User: The target is restriction endonuclease subunit S from Pseudomonadota.

Target sequence: MPAEALCEAVIDCKNRTPPETADGHPVIRTPNVRDGKLVWIDLAFTDAASYEVWTARGRPKAGDVVITREAPFGEARVIPEQVYAPCLGQRMMMYQTAPGKLRADYLVYAIYSHRVQKRLFELAGGSTVGHIRVGDIRTLSIPHPMEVNEQERIASALNGISNGLKDAANTHKKLCSIKQGLMEDLLTGERRVTQLLAQAETQ

Starting nanobody, numbered sequentially: DVQLQASGGGSVQAGGSLRLSCVASQNASNFKGIGWYRQVPGSQRERVALIHYGMIGYAGSVEGRFTISRDNAKNSIYLQMNNLKPEDSAVYYCRAHSKNDYWGQGTQVTVSS

Predicted starting complex, target first:
Amino acid sequence: MPAEALCEAVIDCKNRTPPETADGHPVIRTPNVRDGKLVWIDLAFTDAASYEVWTARGRPKAGDVVITREAPFGEARVIPEQVYAPCLGQRMMMYQTAPGKLRADYLVYAIYSHRVQKRLFELAGGSTVGHIRVGDIRTLSIPHPMEVNEQERIASALNGISNGLKDAANTHKKLCSIKQGLMEDLLTGERRVTQLLAQAETQ
Amino acid sequence: DVQLQASGGGSVQAGGSLRLSCVASQNASNFKGIGWYRQVPGSQRERVALIHYGMIGYAGSVEGRFTISRDNAKNSIYLQMNNLKPEDSAVYYCRAHSKNDYWGQGTQVTVSS
Repeated sequence: MPAEALCEAVIDCKNRTPPETADGHPVIRTPNVRDGKLVWIDLAFTDAASYEVWTARGRPKAGDVVITREAPFGEARVIPEQVYAPCLGQRMMMYQTAPGKLRADYLVYAIYSHRVQKRLFELAGGSTVGHIRVGDIRTLSIPHPMEVNEQERIASALNGISNGLKDAANTHKKLCSIKQGLMEDLLTGERRVTQLLAQAETQ
Repeated sequence: DVQLQASGGGSVQAGGSLRLSCVASQNASNFKGIGWYRQVPGSQRERVALIHYGMIGYAGSVEGRFTISRDNAKNSIYLQMNNLKPEDSAVYYCRAHSKNDYWGQGTQVTVSS
């Protein structure tokens, strides 16, 4: 089923970046969406007048799903509650999912599935540096259960696995730090032995 | 009128760490934006870290090395700077934004190779 049939709206950005200002409304750009997360590297702002122009088709809000079309393409994230009054930069789009048809958290997992990522790669011309047309984002086929309760159960299960992976990664980091510390202690002793041997040879 | 007092600068060797502090004269939890900027003589101020309505952002040049935080009980804003490089040498300014912009007086950070 095409994504637009499961959404209240599918909104594209204008084909130009809004004027950059020192403060104002944050501008979500493609480098800010990475591995299912919003990463505020070199966060840009725009003024209130430009915000009205760039959001005329729809205002991004918490719960909306942003997706990248180019540089990179196929990255997605639910806008979290703490993001205040953002607008989208060039090459960004958003899905405003319809309540009762599609959960935003499920949609992000579906976008990152092998099936959908393969389709996005094909739509980008079979290249990791390609771009995806606005129309192809609107009609992107989303595999989904008909019932939002099943979508919730799937998203909850995937969240649990993601939390488990995060815990395992933290444990790995701790063990690597312990190993590095022990290696440094042993090498310090090893260097001392070598130094003593060198001194004995010169006497 | 809000006053910001910055401190914690100093000299360190490359790879070292520093923690900058900035104390506000009024309740800092009311600011829409709080941040740290730096300036090298002859250049414009560069934003290195910010908190904006709960969003936390960094300049690409410091991402992964610097951490901004706040302690509302102490009306304080912090910048933890790890793995410092000579190019991080600058005067660092804290900023608070609401209806007006408020700036700290700056604190010098010098990183030697």

Expert: All structures and binding effects here are computed predictions, not laboratory measurements.

User: What do I56Y and A59H do in the binder's CDR2?

Expert: Computed binding goes down sharply. I56 only grazes target W40, and A59 target D42, yet the variant has no reliable placement. The larger rings may disturb this stretch of CDR2, though neither can be blamed individually. The starting design remains the incumbent.

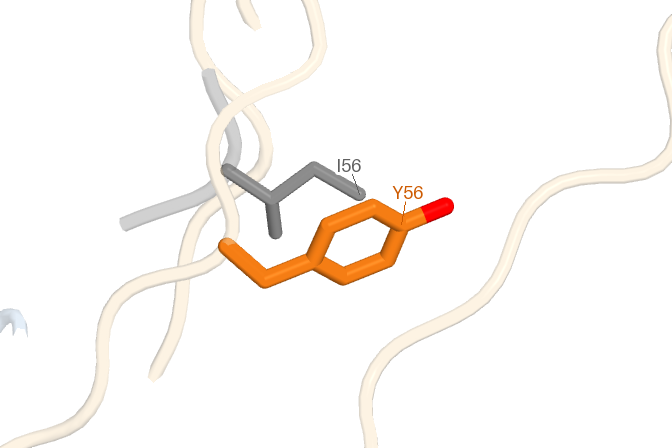
I56Y is shown with the old side chain gray and the new orange; target residues, blue in close-ups, are too distant to appear here. Here and below, any dashes link polar atoms that lie close in one sampled model; some don't hold up in repeat predictions, and the text doesn't count them.

User: What about M55L with G57S?

Expert: This pair is predicted to strengthen binding. L55 keeps methionine's contacts with target P26, W40 and V83 and adds L43, suggesting that a branched side chain suits this hydrophobic patch. Where G57 merely brushes target W40, S57 rests against both W40 and L43 and hydrogen-bonds to their backbone.

Elsewhere, binder E63 gains a salt bridge to target R34, while binder R47, L50 and Y53 lose some packing. Both mutations carry forward.

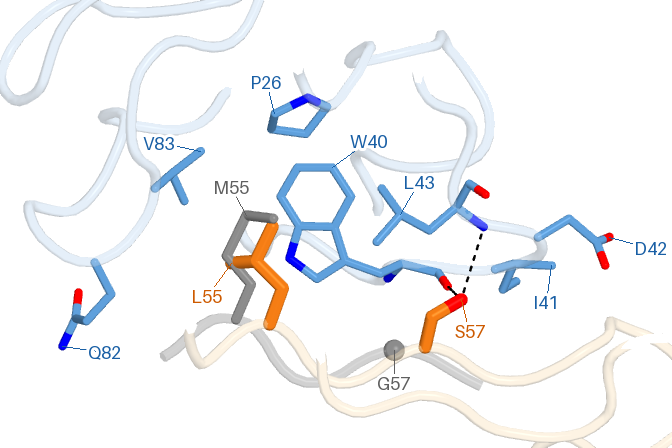
M55L and G57S are shown with target residues including P26, W40, L43 and V83.

User: And A28L with H52N?

Expert: Computed binding falls far below the incumbent's. Binder position 28, in CDR1, has no lasting target contact either way. N52 lies against target F45, as histidine does, and adds a hydrogen bond to the target's G24 backbone. Binder R47 and Y53 gain contacts, while E63 loses its salt bridge. These changes do not readily explain the drop, and the pair is set aside.

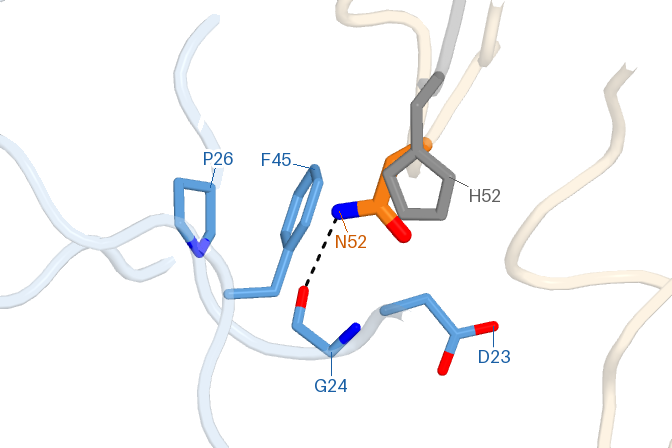
H52N appears beside target D23, G24, P26 and F45.

User: How do L55F and S57F fare?

Expert: They are predicted to weaken binding greatly, so the incumbent stays. L55 and S57 share the surface of target W40 and L43, whereas the variant finds no dependable pose. Two phenyl rings may crowd that space, and phenylalanine lacks serine's hydrogen-bonding hydroxyl.

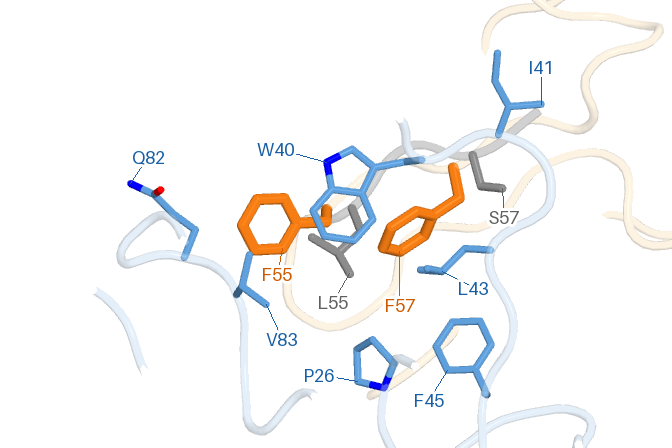
L55F and S57F are drawn with target residues including W40, L43 and V83.

User: What happens with L55E, I56V, Y58D and A59P?

Expert: Computed binding drops steeply, and none is kept. No trustworthy complex emerges, so the reasons are inferred. Glutamate brings a charge to the hydrophobic patch that L55 covers. Binder Y58 pairs its backbone with target D42, and an aspartate could repel that acidic residue, while the adjacent proline could distort the pairing. I56V alters only a glancing contact with target W40.

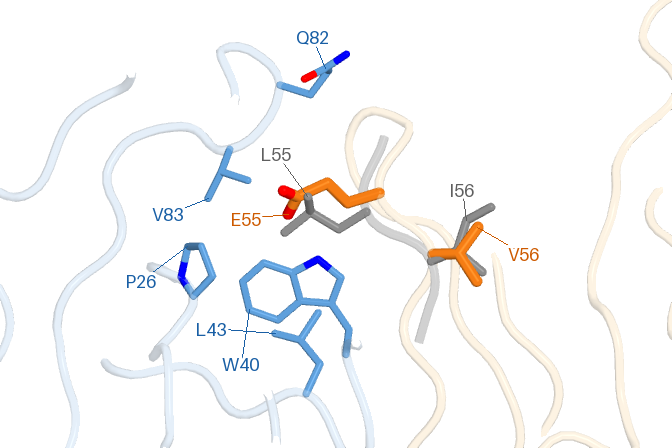
L55E and I56V are overlaid on the earlier pose, near target P26, W40, L43, Q82 and V83.

User: What about K32Q and G33S in CDR1?

Expert: Computed binding is essentially unchanged. Neither position holds a steady contact with the target before or after, which fits the result. The incumbent stands.

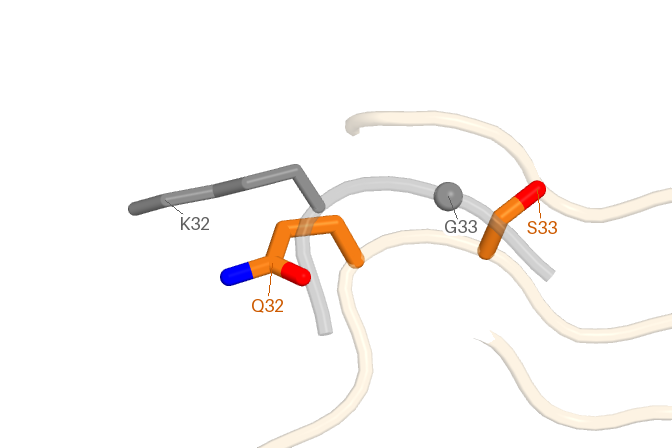
K32Q and G33S are shown with no target residue close enough to draw.

User: And A59F with R95H?

Expert: Predicted binding is much weaker, and the pair is dropped. In the incumbent, A59 just brushes target D42, and R95 in CDR3 has no stable partner. The variant cannot be placed with confidence. Phenylalanine may be too bulky, but the contacts leave the cause open.

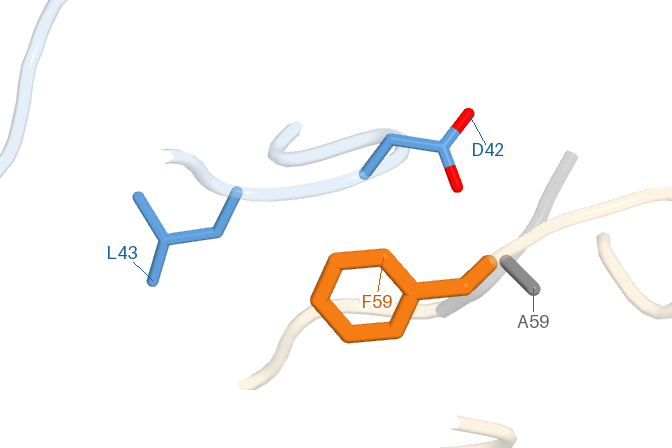
A59F is overlaid on the earlier pose beside target D42 and L43.

User: What comes of H52Y, Y53L, L55N and I56M?

Expert: Computed binding goes down heavily, leaving the incumbent in place. Binder H52 normally meets target F45, and L55 covers the patch around target W40, while Y53 and I56 make only faint contact. The variant has no convincing pose. Polar asparagine plausibly suits the patch less than leucine does, but its effect is not isolated.

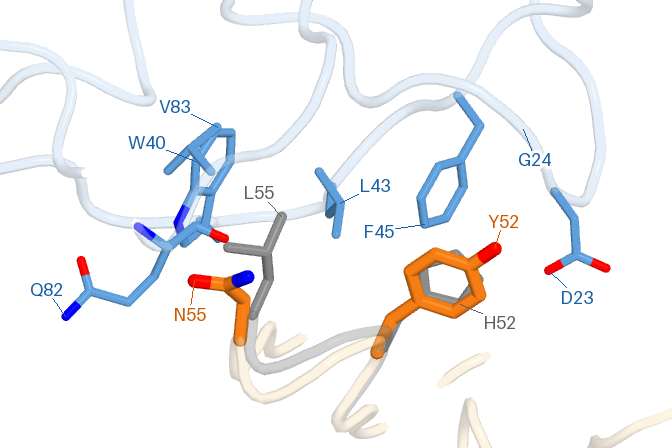
H52Y and L55N are overlaid on the earlier pose, with target residues including W40, L43 and F45.

User: How about H52N with G54A?

Expert: Computed binding goes up, making this the incumbent. N52 preserves the contact with target F45, and A54's methyl group reaches target Q82, where glycine has no steady contact. That added packing may help, although alanine is not tested alone. H52N also appears in the much poorer variant with A28L, so its accompanying mutation evidently matters.

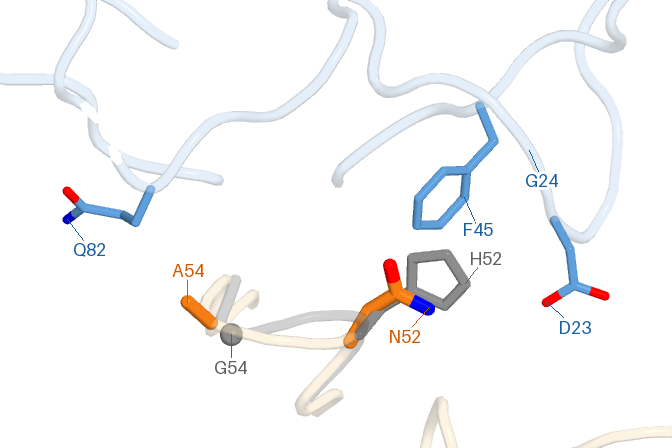
H52N and G54A appear with target D23, G24, F45 and Q82.

User: What do L50N and N52S do?

Expert: They are predicted to weaken binding severely and are discarded. Binder L50 and N52 both lean on target F45, and their replacement leaves no reliable complex. Making one polar and shortening the other probably leaves that aromatic ring poorly covered.

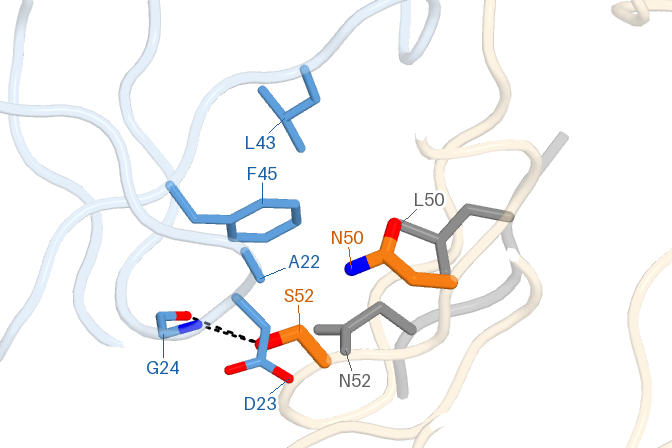
L50N and N52S are shown with target residues including G24, L43 and F45.

User: And L55F with S57L?

Expert: Computed binding plunges, so the incumbent holds. L55's packing and S57's hydrogen bonds to the backbone of target W40 and L43 give way to an uncertain placement. Leucine's side chain cannot make those bonds. However, both variants that replace S57 also carry L55F, so crowding at binder position 55 is an equally possible cause.

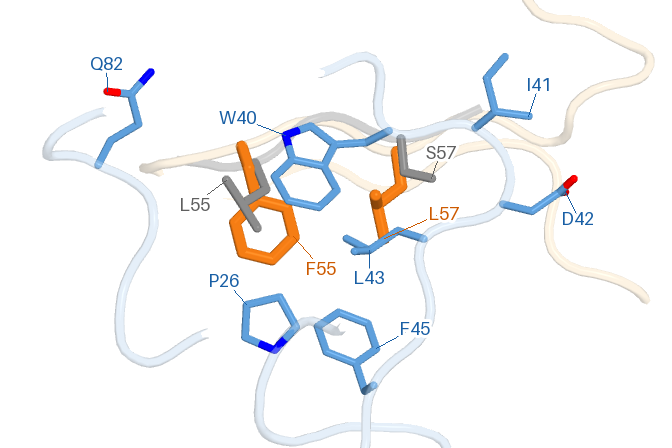
L55F and S57L are overlaid on the earlier pose, near target residues including P26, W40 and L43.

User: What about A59S with R95L?

Expert: A large loss of binding is predicted, and neither is retained. In this incumbent, R95 forms a salt bridge with target D23, while A59 grazes target D42. The variant lacks a credible pose. Losing the positive charge is a reasonable explanation, though serine may contribute.

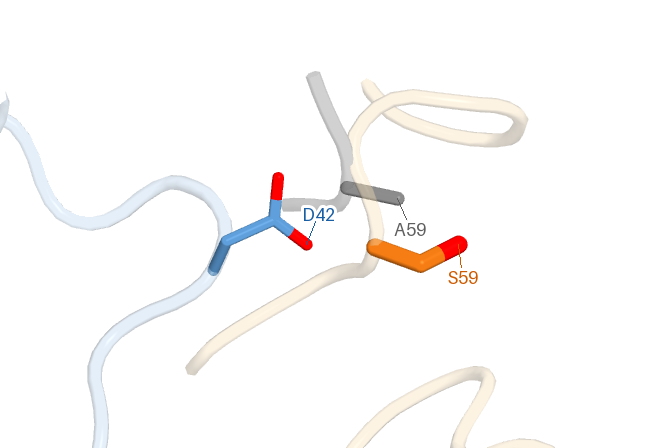
A59S is shown beside target D42.

User: How do A28L, K32E, G33S and S98N fare together?

Expert: They are predicted to strengthen binding, and all four join the incumbent. None of these CDR1 and CDR3 positions steadily touches the target before or after, so the effect is probably indirect, perhaps through loop shape.

Binder Y53 regains its packing against target Y84, and L55 adds a backbone-to-backbone hydrogen bond with target Q82. Meanwhile, L55 leaves target P26, and binder E63 loses its salt bridge to target R34. A28L and H52N, unfavorable as a pair earlier, are accommodated in this background.

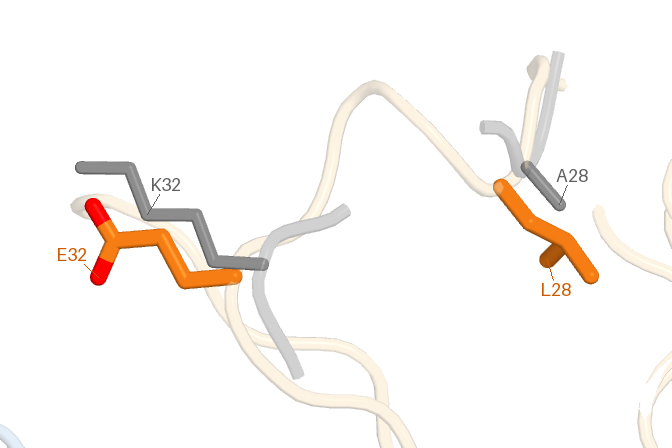
A28L and K32E are shown with the old binder overlaid on the new pose and no target residue within drawing range.

User: What happens with L50M, N52V, I56L and R95Y?

Expert: Computed binding goes down by a wide margin, and the incumbent stays. The mutations change both side chains resting on target F45, alter a light contact with target W40, and remove the charge that pairs with target D23. With no dependable pose, their contributions cannot be separated.

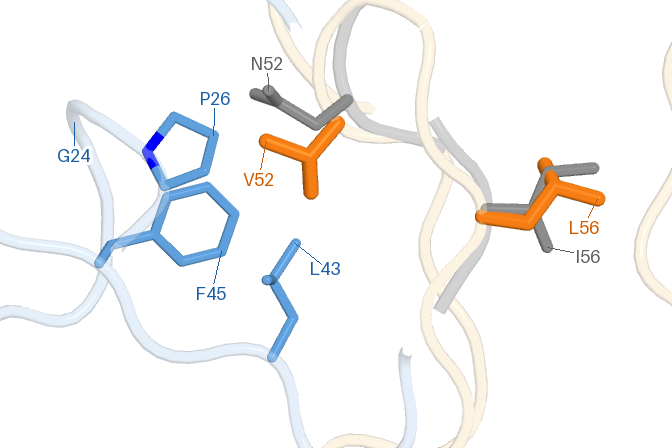
N52V and I56L are overlaid on the earlier pose, with target G24, P26, L43 and F45.

User: And N52R with Y53F?

Expert: This pair is predicted to weaken binding substantially and is not kept. R52 still meets target F45, adds target P26 and hydrogen-bonds to the target's G24 backbone, while F53 keeps tyrosine's contact with target Y84. Binder S33 and R47 also gain contacts.

Binder L55 regains target P26 but loses target V83 and the backbone bond to Q82. The long arginine may shift CDR2, though the contacts do not clearly account for so large a decline.

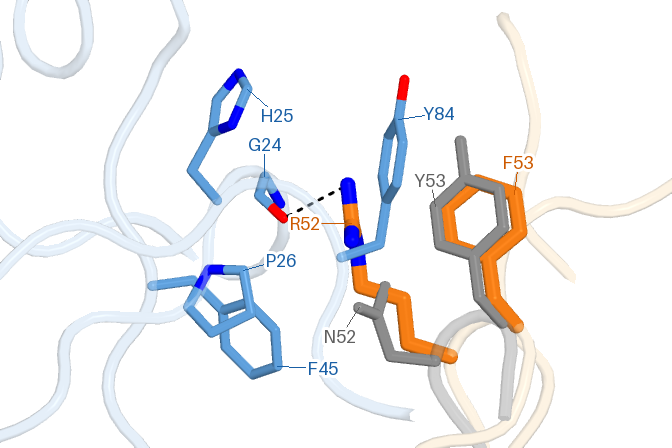
N52R and Y53F appear with target G24, H25, P26, F45 and Y84.

User: Which design is best overall?

Expert: The incumbent carrying A28L, K32E, G33S, H52N, G54A, M55L, G57S and S98N. Its computed binding is far above the starting design's, and its interface is confidently predicted.

Final sequence: DVQLQASGGGSVQAGGSLRLSCVASQNLSNFESIGWYRQVPGSQRERVALINYALISYAGSVEGRFTISRDNAKNSIYLQMNNLKPEDSAVYYCRAHNKNDYWGQGTQVTVSS

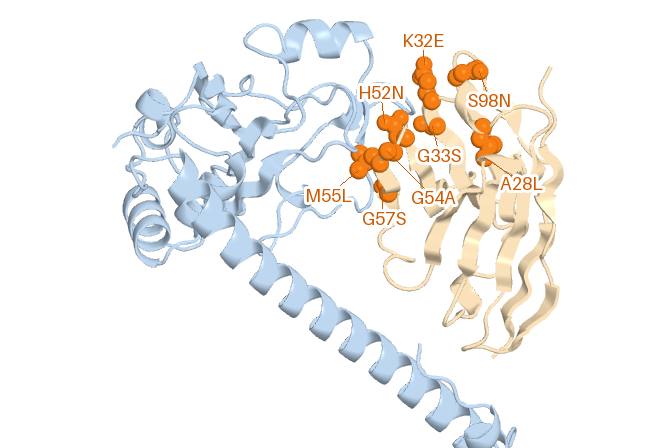
The final complex shows the target in pale blue and the binder in pale orange, with side chains that differ from the start as orange spheres.

User: What does this target want from a binder?

Expert: The predictions favor an interface carried by CDR2. That means a medium-sized aliphatic residue, L55, against target W40, L43 and V83, and a small hydroxyl-bearing one, S57, bonding to the backbone of target W40 and L43. Hydrophobic L50 and compact N52 cover target F45, aromatic Y53 meets target Y84, and small A54 touches target Q82.

Around this core, the backbones of binder Y58 and G60 bond to target D42, binder R47 bonds to the target's L43 backbone, and positively charged R95 pairs with target D23.

The predictions disfavor aromatic or polar residues at binder position 55, bulk at 57, and replacing L50, I56, A59 or R95, although each warning comes from combined mutations. Extra contacts alone do not ensure better computed binding, and the favored changes at the interface are modest in size.